The target is a HigA family addiction module antidote protein from Alphaproteobacteria.

Target sequence: MVKLDPVHPGEILKEEFLIPLELSARRFAEIVNVPANRITRLINGDVSVTADTAYRLSRALGTTPDFWLNLQNKYDLHIVEDNGDYDDIVPIAAA

Starting nanobody, numbered sequentially: QVQLQESGGGLVQAGGSLRLSCAASGNTSNINAMGWYRQAPGKEREFVAGILRSGYPYYADSVKGRFTISRDNAKNTVYLQMNSLKPEDTAVYYCAVMSFDDSGYPSNRFYWGQGTQVTVSS

In silico complex, binder last:
């Protein structure tokens, strides 16, 4: 059982990149050519990483785009595991 | 492990110019950002300027318009051109380098130089 809150990709962007690099959300938005509120909403965990966002982050920060999308996928799966109930779905191959 | 060697510090009169250099050696393949910090006596270390691998520069407000950061990716060297120097710019200037390991979750490592003294006399 996972007992930790899931880590949103925006938190990784903020804590592992922007803060150590001394980059504000506004300046980083200029670097990746998006409106500032798109970055602030992302780092606050209010929006998901899209493929477009993942490419922009990868070009600016030297990661792969897949790195950001995989973080988003892990976050999304954790959220549905915590909130959802899928027990009524029966595997086809269970016979 | 990255080793950093700074040069170019010294004594200059107000209004003058200095150019700092910092060469990175060792495991340099993952260097994504380079920059400069400074620390005056009795003060906390503060950010001065940074530059991404792409060459995108960014500056603290206090030096914007007077300082120019640049990098040579082939030499893994970052430069800080300091113009219109003021006594308030007097500090030890530290080169800093960040590398990223993206083989999983990103992890950053910061490497610091030994520092070079810049003294601006009035």
């Amino acid at each position: 059982m996972v007992k930790l809150d899931p880590v949103h990709p925006g938190e990784i962007l903020k804590e592992e990149f922007l803060i150590p690099l001394e980059l504000s959300a506004r300046r980083f938005a200029e670097i990746v050519n998006v409106p500032a509120n798109r970055i602030t909403r992302l780092i606050n965990g209010d929006v998901s990483v899209t493929a477009d966002t993942a490419y922009r982050l990868s070009r600016a920060l030297g990661t792969t785009p897949d790195f950001w999308l995989n973080l988003q996928n892990k976050y999304d799966l954790h959220i549905v595991e915590d909130n959802g109930d899928y027990d009524d779905i029966v595997p086809i191959a269970a016979a | 492990q990255v080793q950093l060697q700074e040069s170019g510090g010294g004594l200059v009169q107000a209004g003058g110019s200095l150019r700092l250099s910092c060469a990175a050696s060792g495991n340099t393949s993952n260097i994504n950002a380079m920059g400069w910090y400074r620390q005056a006596p009795g003060k906390e270390r503060e950010f001065v300027a940074g530059i991404l691998r792409s060459g995108y520069p960014y500056y603290a407000d206090s030096v914007k318009g007077r300082f120019t950061i640049s990098r040579d990716n082939a030499k893994n060297t970052v430069y800080l051109q300091m113009n219109s120097l003021k006594p308030e710019d007097t500090a030890v200037y530290y080169c800093a380098v960040m590398s990223f390991d993206d083989s999983g979750y990103p992890s950053n490592r910061f490497y610091w130089g030994q520092g070079t003294q810049v003294t601006v006399s009035s």

All structures and binding outcomes here are computed predictions, not measurements.

## Round 1: Y58M/Y59D

With Y58M/Y59D, predicted binding deteriorates sharply relative to the starting parent sequence. The binder's Tyr58, in CDR2, rests against target Leu21 and Leu23 and hydrogen-bonds to the Leu21 backbone, while its neighbour Tyr59 has no stable contact. The variant cannot be placed reliably. Losing Tyr58 is the likelier cause, though the substitutions are not separated.

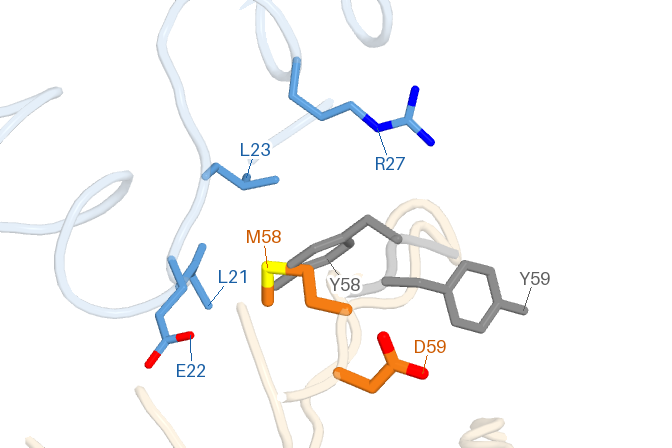
Y58M/Y59D near target Leu21, Glu22, Leu23 and Arg27, with old side chains gray, new ones orange and target residues blue. Throughout, dashed lines are the polar contacts of just the one model drawn; the discussion ignores those that don't recur across predictions.

## Round 2: Y58L/D102Y

If the binder takes on Y58L/D102Y, its engagement is predicted to be severely impaired. Leucine is hydrophobic but lacks Tyr58's ring and hydroxyl, while Asp102 in CDR3 only grazes target Thr63 and Thr64. No dependable binding mode emerges, so blaming position 58 remains an inference.

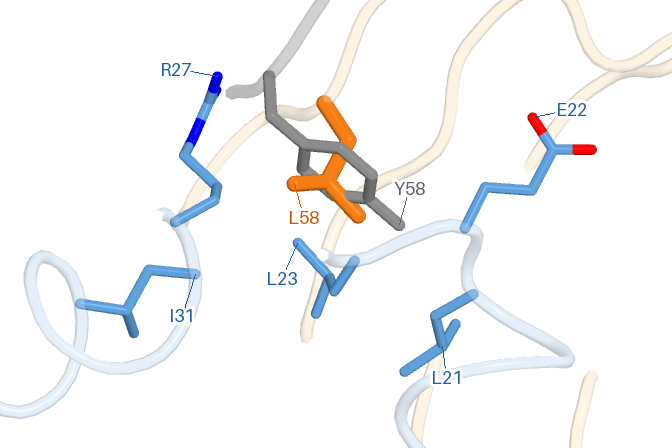
Y58L near target Leu21, Leu23, Arg27 and Ile31.

## Round 3: Y58F/Y105K

In predicted binding, Y58F/Y105K makes the binder inferior to the parent sequence. Phenylalanine keeps Tyr58's ring but drops its hydroxyl, and the binder's Tyr105 has no lasting contact to lose. The missing hydroxyl may matter, but the variant's placement is uncertain and the lysine could contribute.

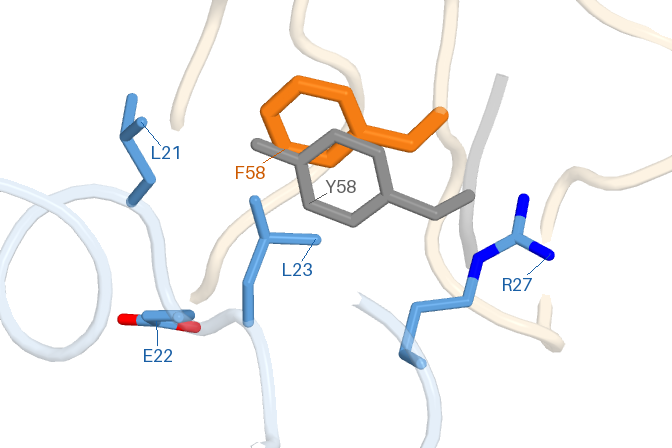
Y58F beside target Leu21, Glu22, Leu23 and Arg27.

## Round 4: Y56R

With Y56R, modelled binding deteriorates. Tyr56 in CDR2 lies against target Ile31. Arginine keeps that contact and hydrogen-bonds to the backbone of target Glu30 and Ile31, but brings its positive charge close to target Arg27. Repulsion plausibly outweighs the new bonds.

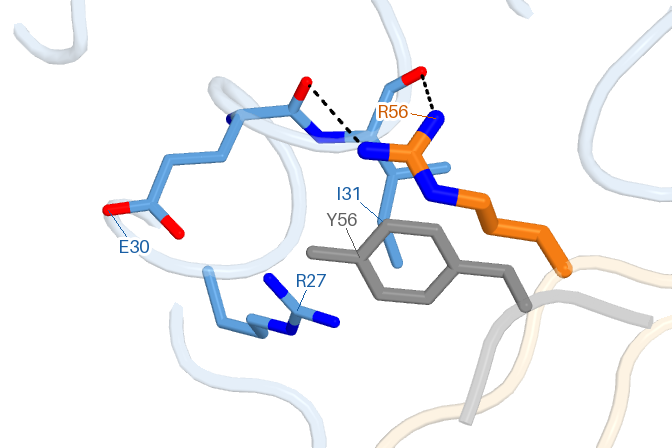
Y56R with target Arg27, Glu30 and Ile31.

## Round 5: S54G

If the binder takes on S54G, its engagement is expected to be enhanced. Neither residue contacts the target steadily, but the binder's nearby Leu52 gains packing against target Leu23. Glycine's backbone freedom may let CDR2 settle more comfortably. S54G joins the parent sequence.

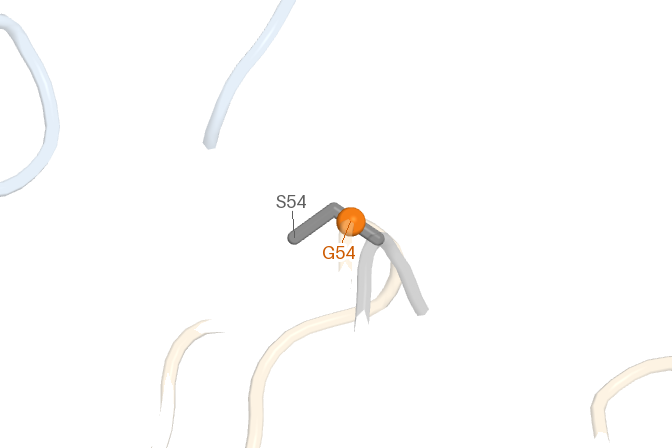
S54G, with no target residue close enough to draw.

## Round 6: F100E/F110L

In computed binding, F100E/F110L leaves the binder far inferior to the parent sequence. Phe100 in CDR3 nestles against target Phe17, Thr63 and Phe67, whereas glutamate finds no stable partner on this largely nonpolar patch. Leucine only skims target Pro20, where Phe110 packs, and the binder's Asn108 loses its bond to the target's Glu16 backbone. Both substitutions may contribute.

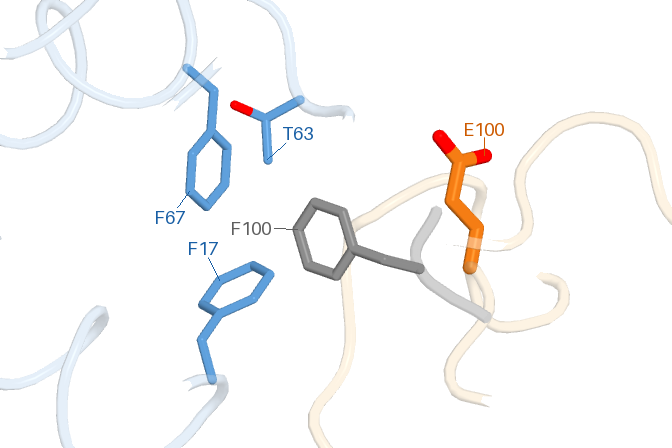
F100E with target Phe17, Thr63 and Phe67.

## Round 7: Y58I

With Y58I alone, predicted binding deteriorates greatly. The parent's Tyr58 touches target Leu21, Leu23 and Arg27 and bonds to the Leu21 backbone, while the variant has no reliable docking arrangement. A short, branched side chain probably cannot replace either the ring's reach or its hydrogen bond.

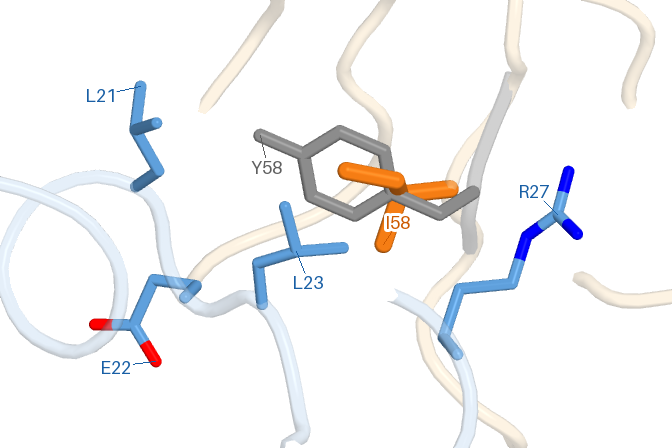
Y58I laid onto the parent's pose, near target Leu21, Leu23 and Arg27.

## Round 8: Y58F

If the binder takes on Y58F alone, its modelled engagement is severely impaired. The ring still meets target Leu21 and Leu23, but the Leu21 hydrogen bond and the Arg27 contact disappear, amid mixed gains and losses elsewhere. Since only the hydroxyl is removed, that group appears to be an important anchor.

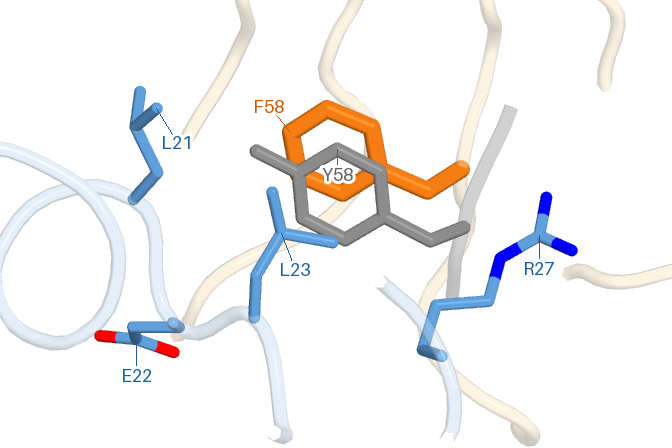
Y58F with target Leu21, Leu23 and Arg27.

## Round 9: L52F/P106Q

In predicted binding, L52F/P106Q makes the binder much inferior to the parent sequence. The binder's Leu52 sits against target Leu23 and Ile31, and its Pro106 against target Ile12 and Phe67. Phenylalanine could crowd the first site and glutamine could be too polar for the second, but the variant gives no trustworthy complex to check.

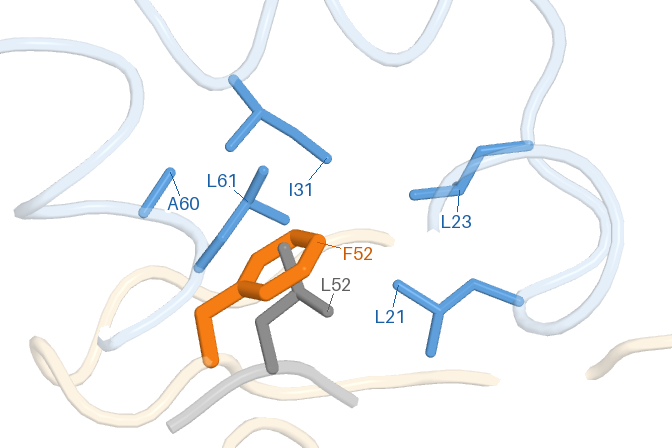
L52F among target Leu21, Leu23, Ile31, Ala60 and Leu61.

## Round 10: F100G

With F100G, computed binding deteriorates. Removing the ring gives up packing against target Phe17, Thr63 and Phe67, and the binder's Asn108 again loses its bond to the target's Glu16 backbone. Binder Tyr105 picks up contact with target Phe67, apparently without making up the loss.

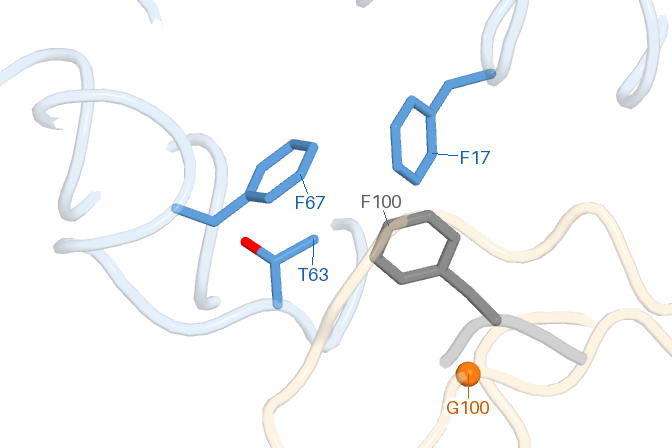
F100G facing target Phe17, Thr63 and Phe67.

## Round 11: L52I/F110I

If the binder takes on L52I/F110I, its engagement is expected to be heavily impaired. Ile52 keeps target Ile31 but trades Leu23 for Ala60, while Ile110 hardly reaches target Pro20. Both replacements are hydrophobic, which suggests that shape matters at one or both positions.

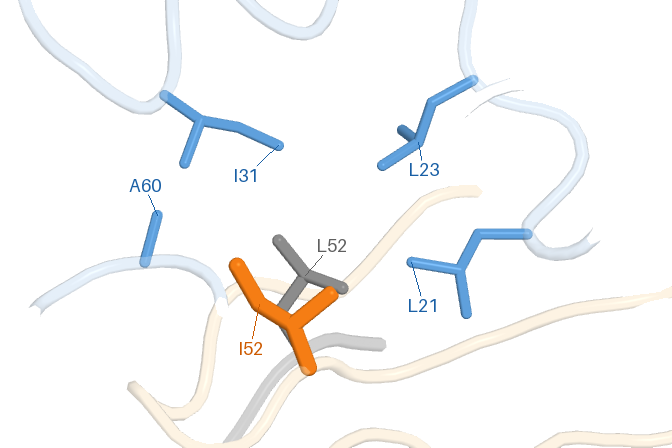
L52I with target Leu21, Leu23, Ile31 and Ala60.

## Round 12: R53H

In modelled binding, R53H makes the binder superior to the parent sequence. Arg53 in CDR2 merely brushes target Gly62, whereas histidine packs against target Leu61 and Gly62. The backbones of binder His53 and Gly54 now hydrogen-bond to that of target Ala60, and binder Leu52 reaches target Leu61. Closer seating of CDR2 at this helix end seems to outweigh some packing lost elsewhere. R53H is carried forward.

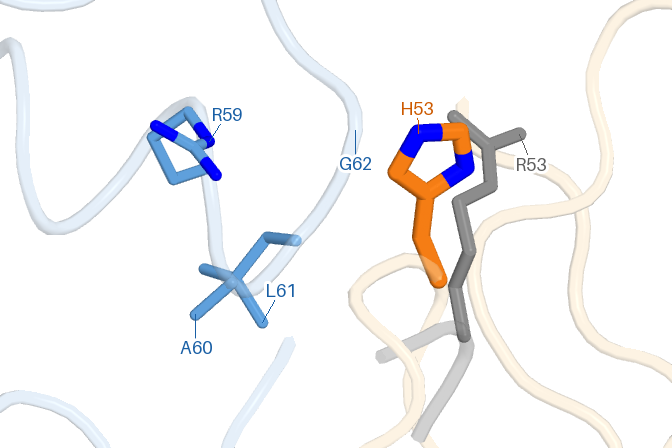
R53H beside target Arg59, Ala60, Leu61 and Gly62.

## Round 13: A33P/S107G

With A33P/S107G, predicted binding deteriorates sharply. Proline in CDR1 retains alanine's contact with target Leu21, while glycine in CDR3 loses a faint touch on target Glu16. In CDR2, Leu52 lets go of target Ala60 and Leu61, and Gly54 loses its backbone bond. Either substitution might disturb how the loops sit together.

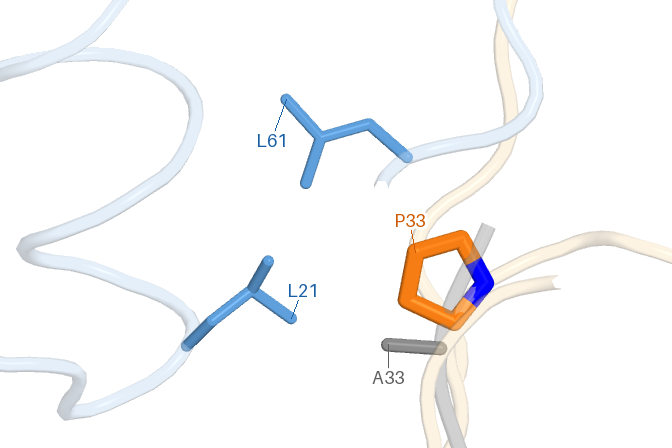
A33P with target Leu21 and Leu61.

## Round 14: Y59K

If the binder takes on Y59K, its computed engagement is roughly preserved. Neither side chain has a lasting target contact, which probably explains the tolerance. The parent sequence keeps Tyr59.

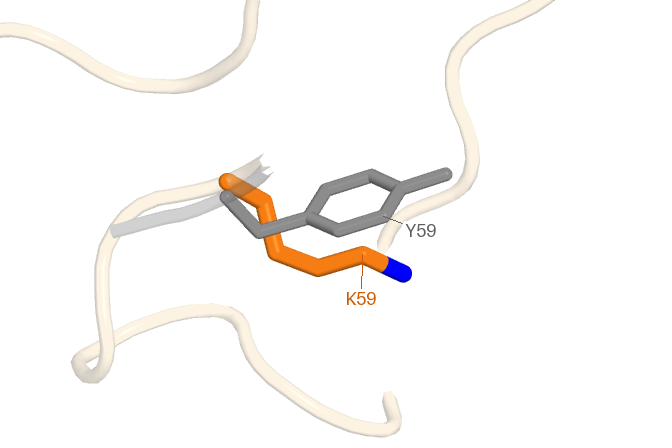
Y59K, with no target residue within drawing distance.

## Round 15: F100M/N108H

In predicted binding, F100M/N108H leaves the binder about on par with the parent sequence. Met100 holds on to target Phe17 and Phe67 but gives up Ile12 and Glu16. His108 retains part of the hydrogen bonding to target Glu16 and adds packing there and at Pro20. The substitutions may each be tolerated or may offset one another, and neither is kept.

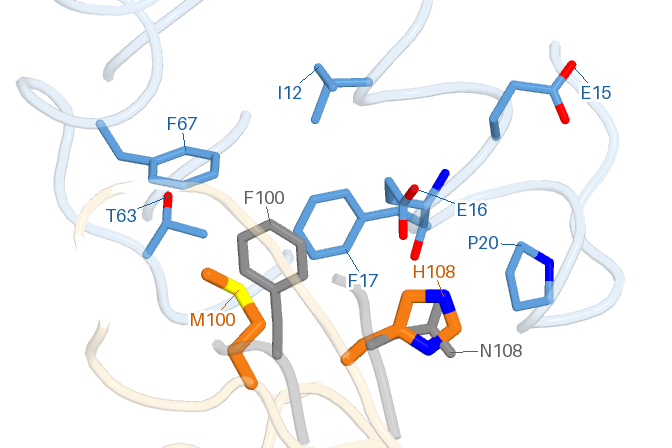
F100M/N108H near target Ile12, Glu16, Phe17, Pro20 and Phe67.

## Round 16: D102E/Y105P

With D102E/Y105P, modelled binding improves. Glu102 keeps aspartate's contact with target Phe67, adds packing against target Thr63 and Thr64, and hydrogen-bonds to the side chain and backbone of Thr64. The extra methylene plausibly supplies the reach. Binder position 105 has no steady contact either way, though proline could help by stiffening CDR3. Both substitutions enter the parent sequence.

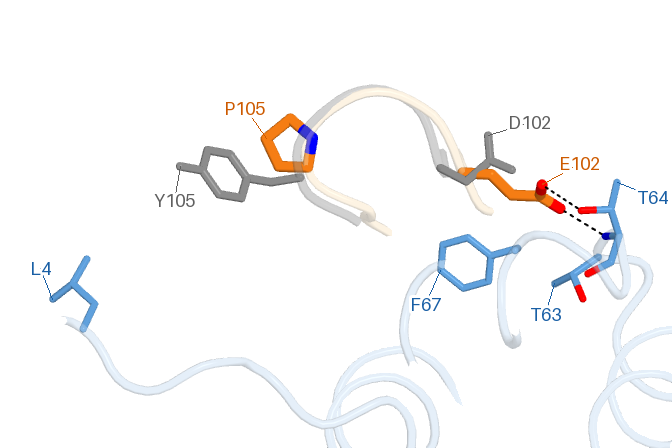
D102E/Y105P with target Leu4, Thr63, Thr64 and Phe67.

## Round 17: H53A/Y56F

If the binder takes on H53A/Y56F, its engagement is predicted to be enhanced. Alanine replaces histidine's packing with light touches on target Ala60, Leu61 and Gly62, while phenylalanine meets target Ile31 and Ala60 just as tyrosine does. These contacts do not explain the gain. The pair is carried forward.

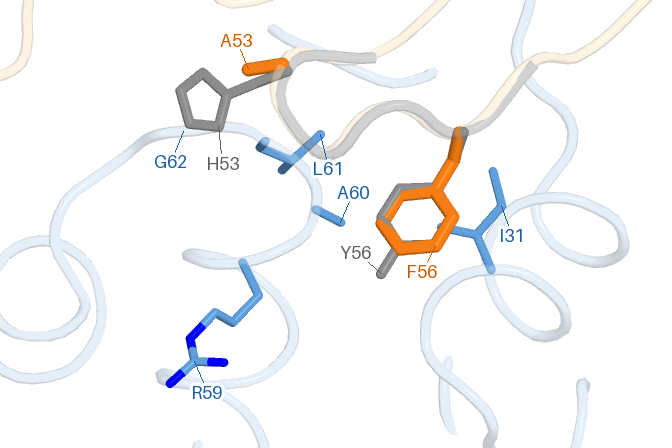
H53A/Y56F near target Ile31, Ala60, Leu61 and Gly62.

## Round 18: E102W

In computed binding, E102W makes the binder inferior to the parent sequence. Tryptophan lies against target Ile12 and Phe67 but abandons Thr63 and Thr64. The binder's Asn108 also loses backbone-mediated bonds with target Glu16, although its Arg109 gains a salt bridge there. The new contacts apparently fail to repay the lost hydrogen bonds.

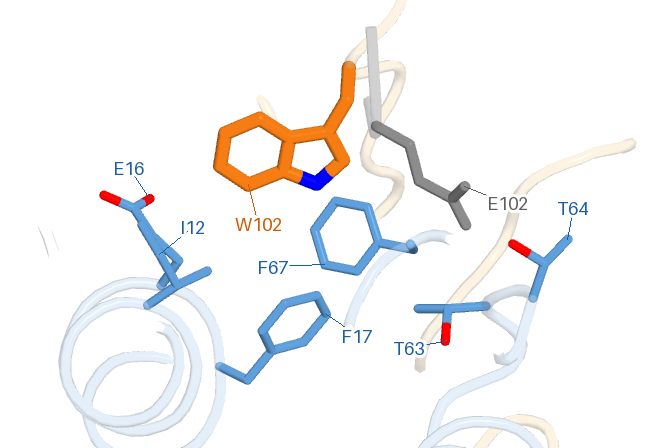
E102W among target Ile12, Glu16, Thr63, Thr64 and Phe67.

## Round 19: F110M

With F110M, predicted binding persists essentially unchanged. Phe110 covers target Pro20 and Leu21, while methionine only grazes Pro20. Neighbours may compensate, since binder Tyr37 gains a hydrogen bond to that proline's backbone and binder Met98 now packs against it. The substitution is not kept.

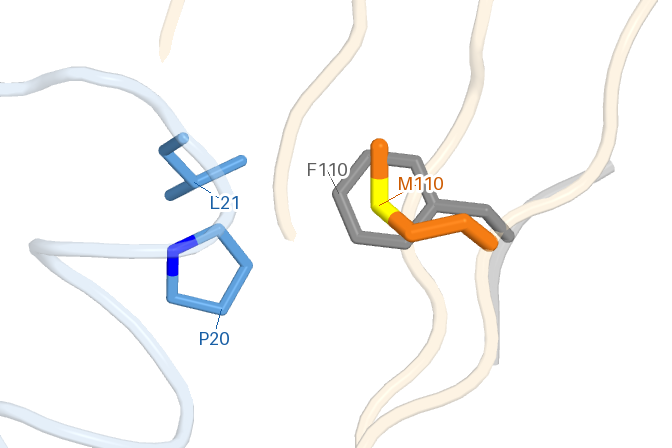
F110M beside target Pro20 and Leu21.

## What this target wants

The best design is the parent sequence from round 17, carrying R53A/S54G/Y56F/D102E/Y105P, and it is predicted to bind far better than the start.

Final sequence: QVQLQESGGGLVQAGGSLRLSCAASGNTSNINAMGWYRQAPGKEREFVAGILAGGFPYYADSVKGRFTISRDNAKNTVYLQMNSLKPEDTAVYYCAVMSFDESGPPSNRFYWGQGTQVTVSS

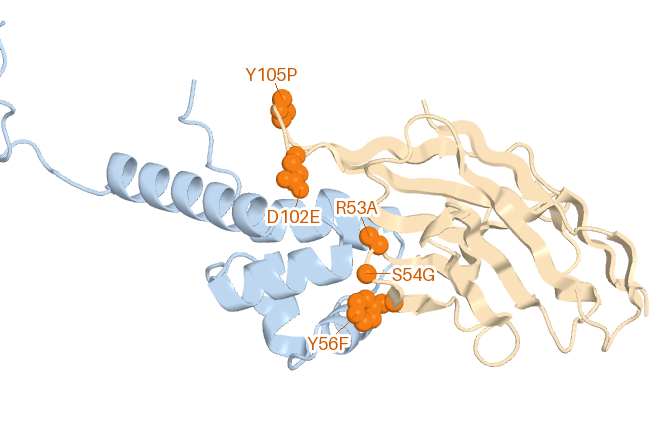
The final complex, with the target pale blue, the binder pale orange and side chains that differ from the start as orange spheres.

The predictions most clearly favor tyrosine at binder position 58, packing against target Leu21, Leu23 and Arg27 and bonding to the Leu21 backbone. Every variant that replaces it fares worse, even with phenylalanine. The rest of CDR2 does best with Leu52 among target Leu23, Phe28, Ile31, Ala60 and Leu61, with Gly54 bonding to the target's Ala60 backbone, and with a small Ala53 paired with an uncharged aromatic Phe56.

In CDR3, the predictions favor a sizeable hydrophobic side chain at 100 against target Phe17 and Phe67, and a hydrogen-bonding residue at 108 facing target Glu16. They also favor Glu102 reaching target Thr64, a substitution tested together with Pro105. Position 110, by target Pro20, accepts phenylalanine or methionine.

They disfavor arginine at binder position 56 near target Arg27, removal of the side chain at 100, and tryptophan at 102. Replacing Leu52, placing glutamate at 100 or a branched aliphatic residue at 110, and introducing A33P, P106Q or S107G also look risky, although that evidence comes only from paired substitutions.